# Changing a minibinder's side chains against a DUF427 protein

A tryptophan in a loop was the most distinctive residue of this site on the DUF427 domain-containing protein from Rotaria socialis. Around it lay more aromatic rings, a threonine-rich loop and several lysines. The structures and outcomes here all came from modelling, and none were verified in the lab.

The target, possibly one domain of the full protein: MTKTAIWNGQILAESDKTVVVENNHYFPADSIKKEFFQDSNTHTTCGWKGVASYYTIVVDGKENKDAAWYYPNTKEAANNIKGYIAFWKGVKIQ

The starting 93-residue minibinder: GEELSEEEMQEVVGLLMAERFGKADPGQALVHSIASPEDSTEDKVEAIRGFLEDVGVSADEFERFLEEVARRYPNPYMRRALRAFRRLRRLLR

Predicted complex (target, then binder):
């Protein structure tokens, strides 16, 4: 089933190959529209997934700081979402 | 015992957020943001609003959670996060 991530009227990602972990939809890296994503220096640590990196979402000049996260170097238990992107802060998954 | 590092405390936050709200990563991201010296007030308020809406809990319930964590894990990171949350929740609409 195809899922979309939408914020501020724009589709950020769309895929029928998302993975659900801890009630978050993780989108394949090649399914995002990169023009809306800016690198961030924010990192957080999850004991079983590894270190999360973040993107800031920018749509039409509006910023949603750190609204997306991903695990570029997963621990073994989370290898199925390596490089996949998940969203929070009002990004709608439909 | 020794006091947890900020990174270790972030891990504990993730575990407790998963247990209580089912949202480990958003929970860690929220606490990181509100405890940050660099995030703007607007970014922090939006993080609070987004998280509370996503998990369907009140500001009161979330504050009680932070108080419990700070009591269980005396840590400058959690104290900073709790103080910030108390101040920032006044700006929620």
């Amino acid at each position: 089933m195809t899922k979309t991530a939408i914020w501020n009227g724009q589709i950020l990602a769309e895929s029928d190959k998302t993975v659900v972990v801890e009630n978050n939809h993780y989108f394949p890296a090649d399914s995002i529209k990169k023009e809306f994503f800016q690198d961030s220096n924010t990192h957080t640590t999850c004991g079983w997934k590894g270190v999360a990196s973040y993107y800031t979402i920018v749509v039409d000049g509006k910023e949603n700081k750190d609204a997306a996260w991903y695990y570029p170097n997963t621990k073994e238990a989370a290898n199925n979402i390596k490089g996949y992107i998940a969203f929070w802060k009002g990004v709608k998954i439909q | 015992g020794e006091e947890l590092s900020e990174e270790e405390m972030q891990e504990v936050v993730g575990l407790l957020m998963a247990e209580r709200f089912g949202k480990a990563d958003p929970g860690q991201a929220l606490v990181h943001s509100i405890a940050s010296p660099e995030d703007s007030t607007e970014d922090k308020v939006e993080a609070i609003r987004g998280f509370l809406e996503d998990v369907g809990v009140s500001a009161d319930e979330f504050e009680r959670f932070l108080e419990e964590v700070a009591r269980r894990y005396p840590n400058p990171y959690m104290r900073r996060a709790l103080r910030a949350f108390r101040r920032l929740r006044r700006l929620l609409r």

That tryptophan was W88. Binder helix 2 lay across it and the neighboring target residues Y54, W69 and Y71, while helix 1 reached the target's T45 and helix 3 its K65 and K89. A script chose the changes, all in the binder, and each variant was compared with the baseline, the best design up to that point.

## E11K/A29W/A47D/F51L

Predicted affinity decreased sharply with E11K/A29W/A47D/F51L, and no reliable binding pose emerged. Binder A29 had nestled against the target's Y54 and W88, and binder A47 against W88 and K89, whereas E11 and F51 had only grazed the target. Bulk at 29 or charge at 47 may have disrupted that packing, but neither was tested alone.

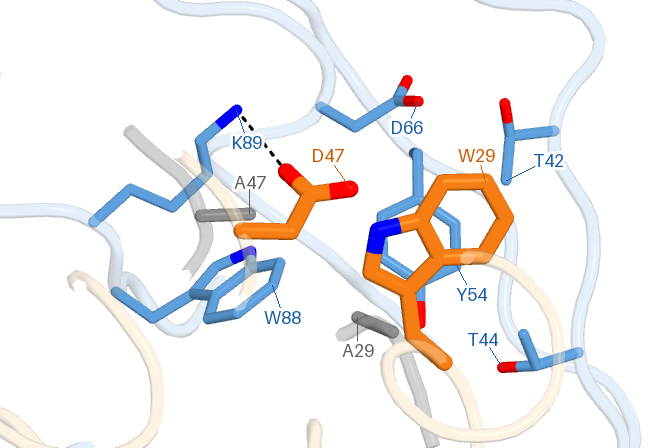
A29W and A47D near target Y54, W88 and K89, with old side chains gray, new ones orange and target residues blue. Dashes in these pictures mark polar contacts in a single prediction; only those that persist from model to model count as bonds in the text.

## Q28H

Q28H caused a large decrease in predicted affinity. The glutamine, in helix 2, had touched the target's T44 and hydrogen bonded to its T45 backbone. Histidine rested against T44 and C46 without that bond, and binder D25 lost its bond to target Y26. A rigid ring probably suited this loop less well than a flexible amide.

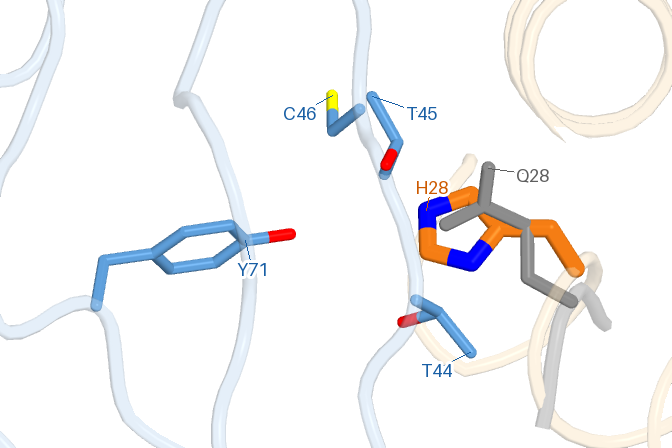
Q28H beside target T44, T45 and C46.

## E11D/D25K/A29I/D43Y

With E11D/D25K/A29I/D43Y, predicted affinity decreased steeply and the binder could not be placed with confidence. Binder D25 had formed a salt bridge with the target's K49 and hydrogen bonds with its Y26 and Y71. Reversing that charge was one likely problem, although the enlarged residues at 29 and 43 could also have contributed.

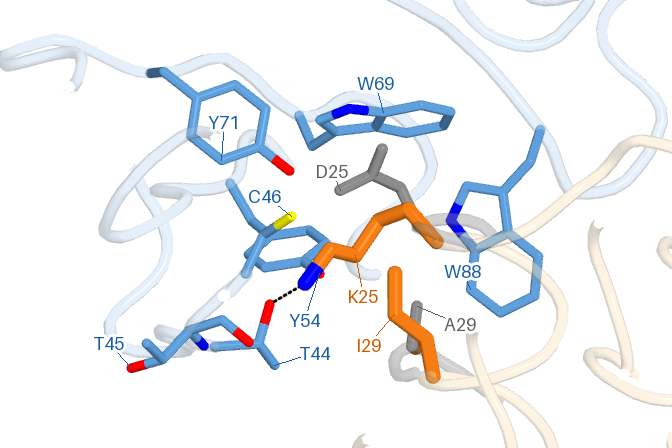
D25K and A29I among target Y54, W69, Y71 and W88.

## K23G/A29I

K23G/A29I also brought a large decrease in predicted affinity, leaving no dependable pose. The binder's loop residue K23 had hydrogen bonded to target N24 and the backbone of target N23, which a glycine has no side chain to reach. Isoleucine at 29 may also have crowded the target's Y54 and W88.

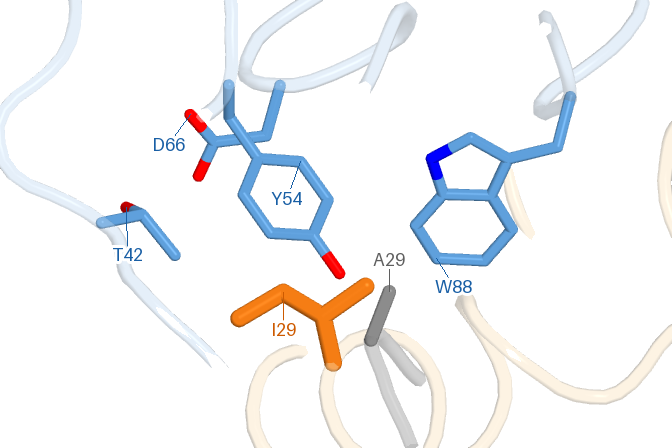
A29I next to target Y54 and W88.

## D25V

D25V alone decreased predicted affinity greatly, and the model settled on no convincing complex. Valine can supply neither the salt bridge to target K49 nor the bonds to the tyrosine hydroxyls. Those interactions apparently outweighed any repulsion between the aspartate and the target's nearby E22.

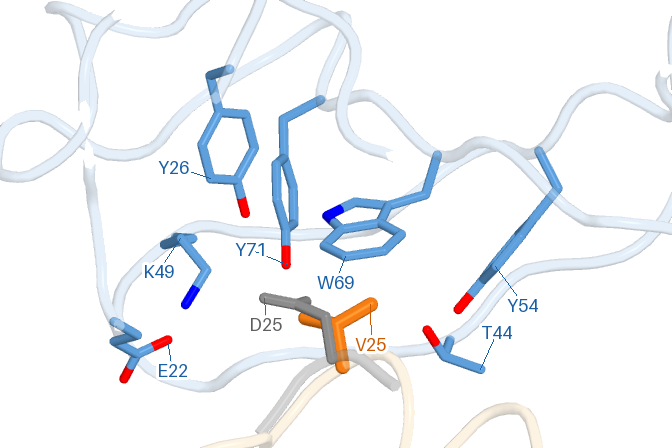
D25V with target E22, Y26, K49, W69 and Y71.

## L30F

Predicted affinity decreased heavily after L30F, again without a trustworthy pose. The leucine in helix 2 had leaned on the target's W88. Phenylalanine is hydrophobic too, so the result suggested that shape mattered here, with a broad, flat ring fitting poorly.

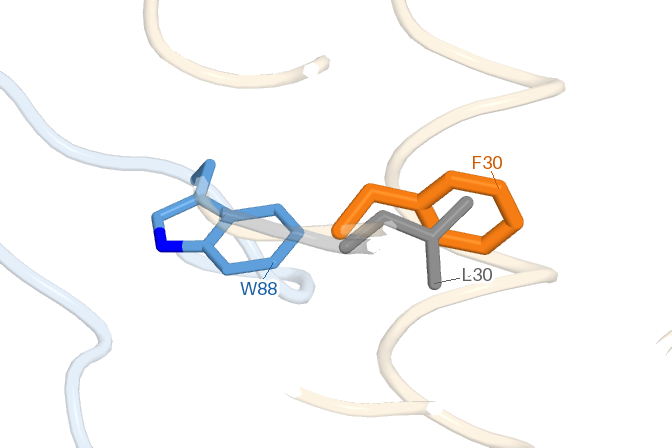
L30F beside target W88.

## P26R

P26R decreased predicted affinity. Like the proline, arginine lay against the target's W69 and W88, and it added a hydrogen bond to target N24, though binder K23 lost its bond to the target's N23 backbone. Proline's compact ring may have fitted the tryptophans better and steadied the start of helix 2.

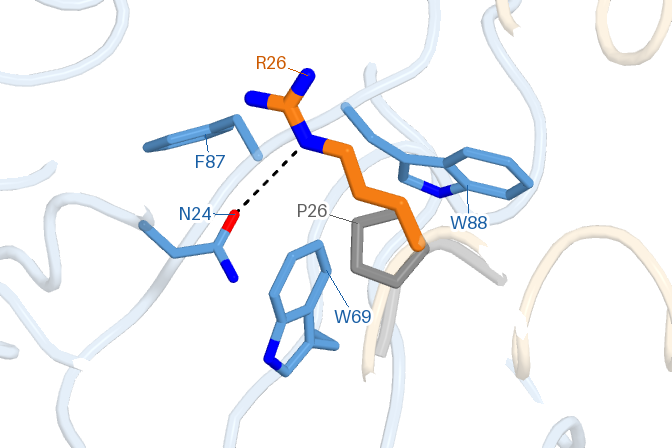
P26R with target N24, W69 and W88.

## D25E/L30P/E46Y/A47I

The combination D25E/L30P/E46Y/A47I decreased predicted affinity, and the binder shifted. E25 kept the salt bridge to target K49 and the bond to Y71, but not the bond to Y26. P30, a likely helix breaker, lost touch with the target's W88. Binder Y46 met target D66, and I47 sat against target T44 instead of W88 and K89. Keeping an acid at 25 did not suffice to hold the original arrangement.

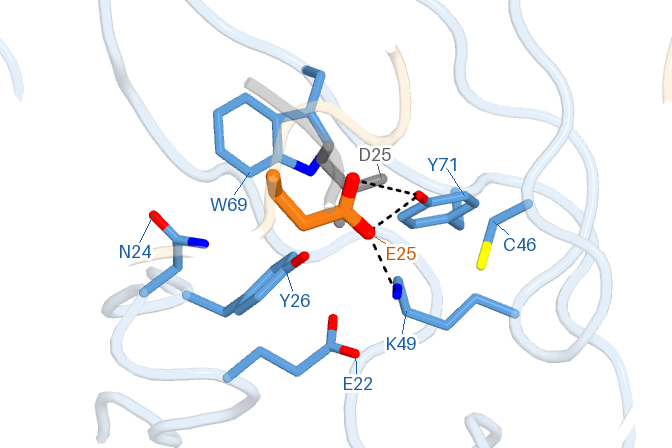
D25E among target E22, Y26, K49, W69 and Y71.

## L15E/K23R/D39Q/M78I

L15E/K23R/D39Q/M78I increased predicted affinity and became the baseline. Binder R23 kept the hydrogen bond to target N24. In the loop after helix 2, Q39 gave up the salt bridge to target K65 but hydrogen bonded to target D66, replacing a close pairing of like charges. Binder Q10 and the G22 backbone also gained bonds, to target T45 and N23 respectively. Positions 15 and 78 made no lasting target contact, and no single change could be credited.

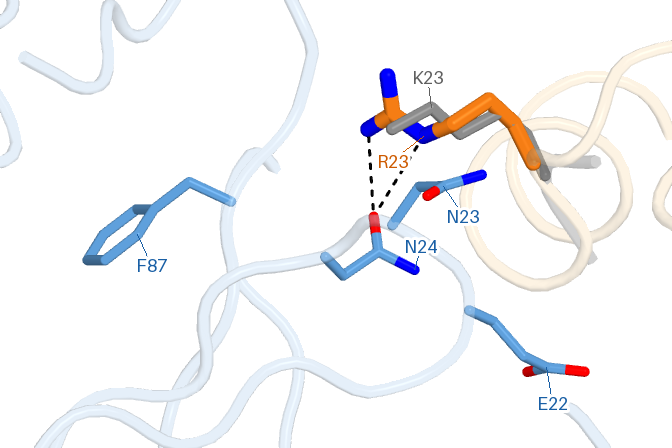
K23R near target E22, N23 and N24.

## E7L/E11Q/L30M/A47V

A large decrease in predicted affinity followed E7L/E11Q/L30M/A47V. The binder moved, bringing L7 and Q11 of helix 1 against the target's W48, while M30 and V47 left target W88. Binder Q10 and Q28 both lost their bonds to the target's T45 backbone. The new tryptophan contacts evidently did not compensate.

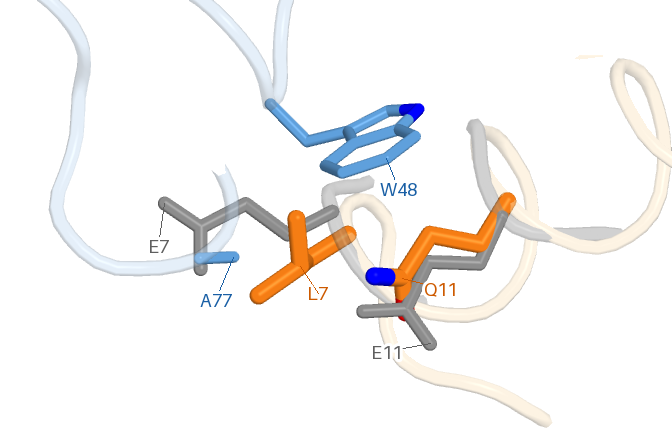
E11Q and E7L near target W48, with the old binder overlaid on the new pose.

## R23L/P26V/A29V/Q39H

For R23L/P26V/A29V/Q39H, predicted affinity decreased drastically and the pose was uncertain. Leucine could not keep R23's bond to target N24, and histidine replaced the amide that had bonded to target D66. The valines put branched side chains where proline and alanine had met the target's aromatic rings. Any of these could have been responsible.

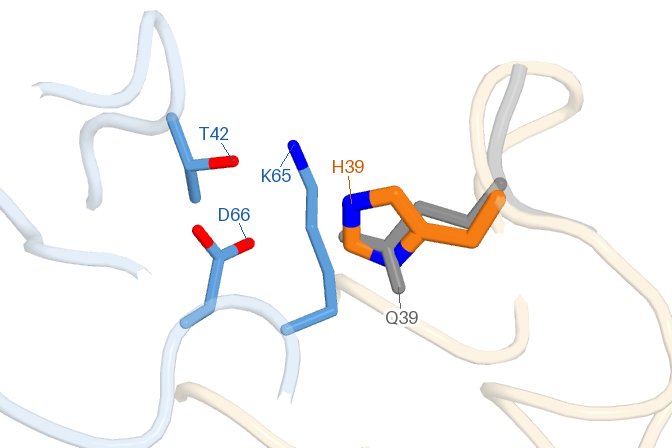
Q39H near target K65 and D66, with the variant overlaid on the earlier design's pose.

## E46S/A47I

E46S/A47I decreased predicted affinity by a wide margin. Binder E46 had only brushed the target's K89, whereas A47 had sat against both W88 and K89. In the shifted pose, I47 merely skimmed target T44 and S46 had no consistent partner. Every variant with isoleucine or valine at 47 had now moved, hinting that branching there displaced helix 3.

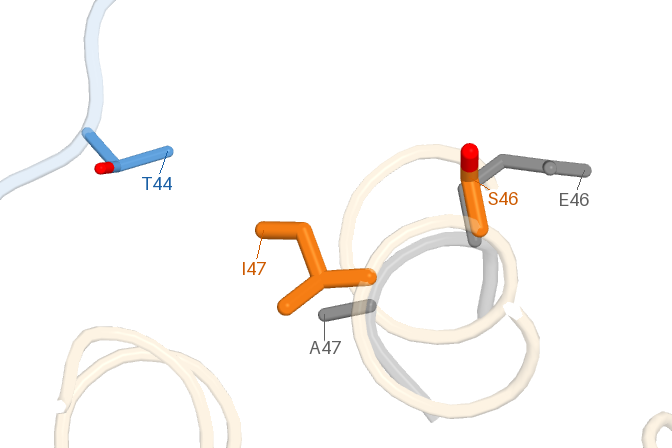
A47I and E46S with target T44, the old binder overlaid on the new pose.

## G50L

Predicted affinity increased with G50L, which was carried forward. The glycine in helix 3 had scarcely reached the target's K89, but leucine settled against K89 and G90. It probably filled open space along the lysine's hydrocarbon stem, and may have stiffened the helix too. The gain came despite some lost contacts, including binder A47's with target W88.

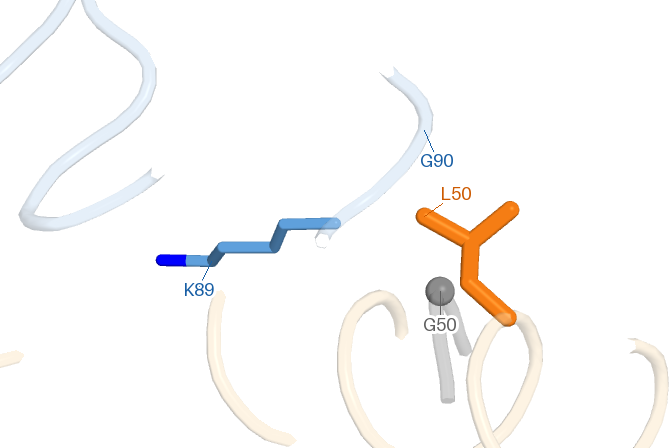
G50L beside target K89 and G90.

## E11L

E11L led to a decrease in predicted affinity. The glutamate in helix 1 had lain against the target's T45 and G47, while leucine met T45 and C46. Neighboring binder Q10 lost its bond to the T45 backbone, so leucine may have nudged the helix out of line with this loop.

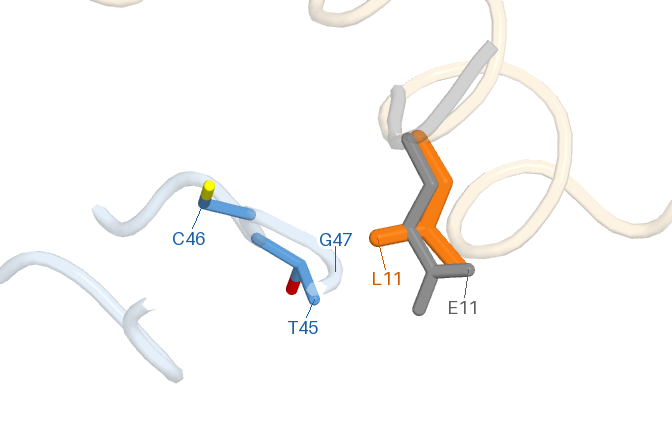
E11L along target T45, C46 and G47.

## P26G/L30M/Q39A/A47Q

P26G/L30M/Q39A/A47Q produced a steep decrease in predicted affinity, with no credible pose. Glycine removed the ring that had met the target's W69 and W88, and alanine shortened the side chain touching target K65. The residues facing target W88 at 30 and K89 at 47 changed as well, so the cause could not be narrowed down.

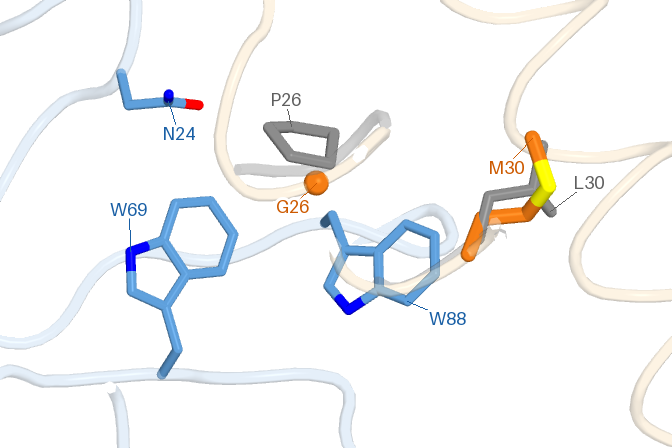
P26G and L30M near target W69 and W88.

## E11V/Q39D

E11V/Q39D increased predicted affinity, giving a new baseline. Binder V11 kept the contacts with target T45 and G47, perhaps fitting more neatly than leucine had. The restored D39 regained its salt bridge to target K65, along with its closeness to the like-charged D66. Either change might explain the gain, and aspartate and glutamine had now each appeared at 39 in an improved design.

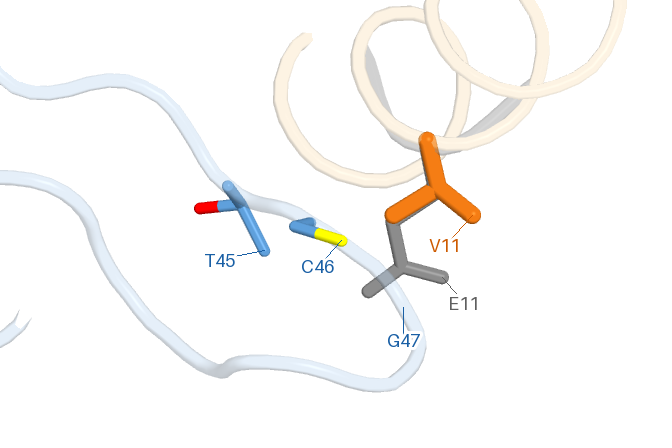
E11V along target T45, C46 and G47.

## Q10E/V11E/P26S/Q28H

Predicted affinity decreased sharply for Q10E/V11E/P26S/Q28H. Binder E10 and E11 kept their predecessors' contacts with the target's threonine loop, and this time H28 did bond to its T45 backbone. S26 still touched target W88 but no longer W69. With so much preserved, the contacts did not explain the size of the decrease.

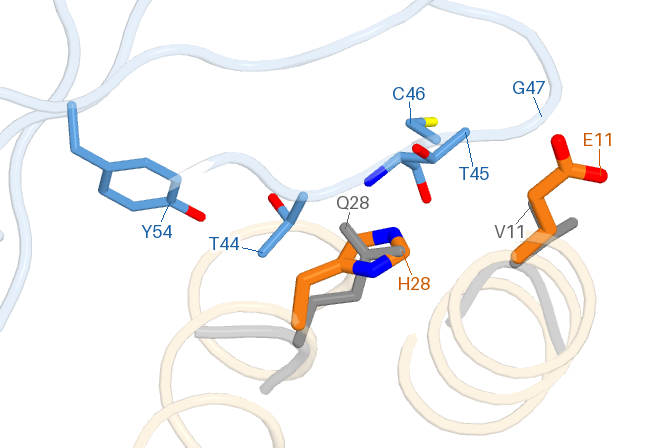
Q28H and V11E beside target T44, T45, C46 and G47.

## What the target wanted from a binder

The best design overall carried E11V/L15E/K23R/G50L/M78I, with position 39 back at aspartate. Its predicted affinity was far higher than the start's, and its interface was modelled with confidence.

Final sequence: GEELSEEEMQVVVGELMAERFGRADPGQALVHSIASPEDSTEDKVEAIRLFLEDVGVSADEFERFLEEVARRYPNPYIRRALRAFRRLRRLLR

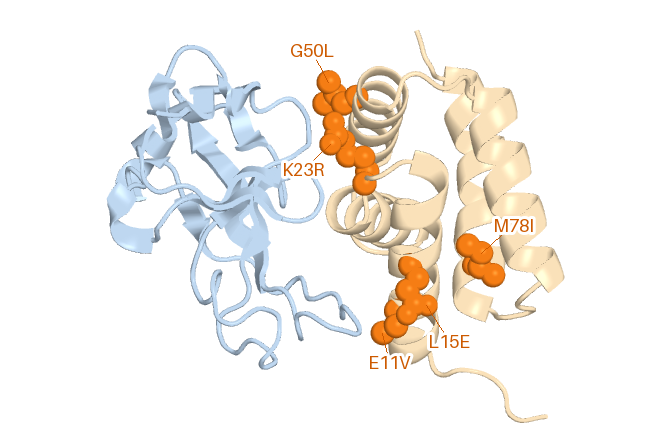
The final complex, with the target pale blue, the binder pale orange and side chains that differ from the start as orange spheres.

The predictions favored keeping helix 2 as the core of the interface. Binder D25 supplied a short acid for the target's K49 and Y71, while P26, A29 and L30 gave a close nonpolar fit around target W88, W69 and Y54. Against the target's threonine loop, they favored glutamine at binder positions 10 and 28 for bonding to the T45 backbone, with compact valine at 11 and H32 beside target T42 and T44.

Toward the target's lysines, the preferred design placed D39 by K65, and D43, a small A47 and a hydrophobic L50 by K89. Leucine at 50 was the only gain isolated by a single change.

The clearest things to avoid were D25V, Q28H and L30F, followed by P26R and E11L, each of which lowered predicted affinity alone. Anything larger than alanine at 29 or 47 also accompanied a predicted decrease every time, though always alongside other changes.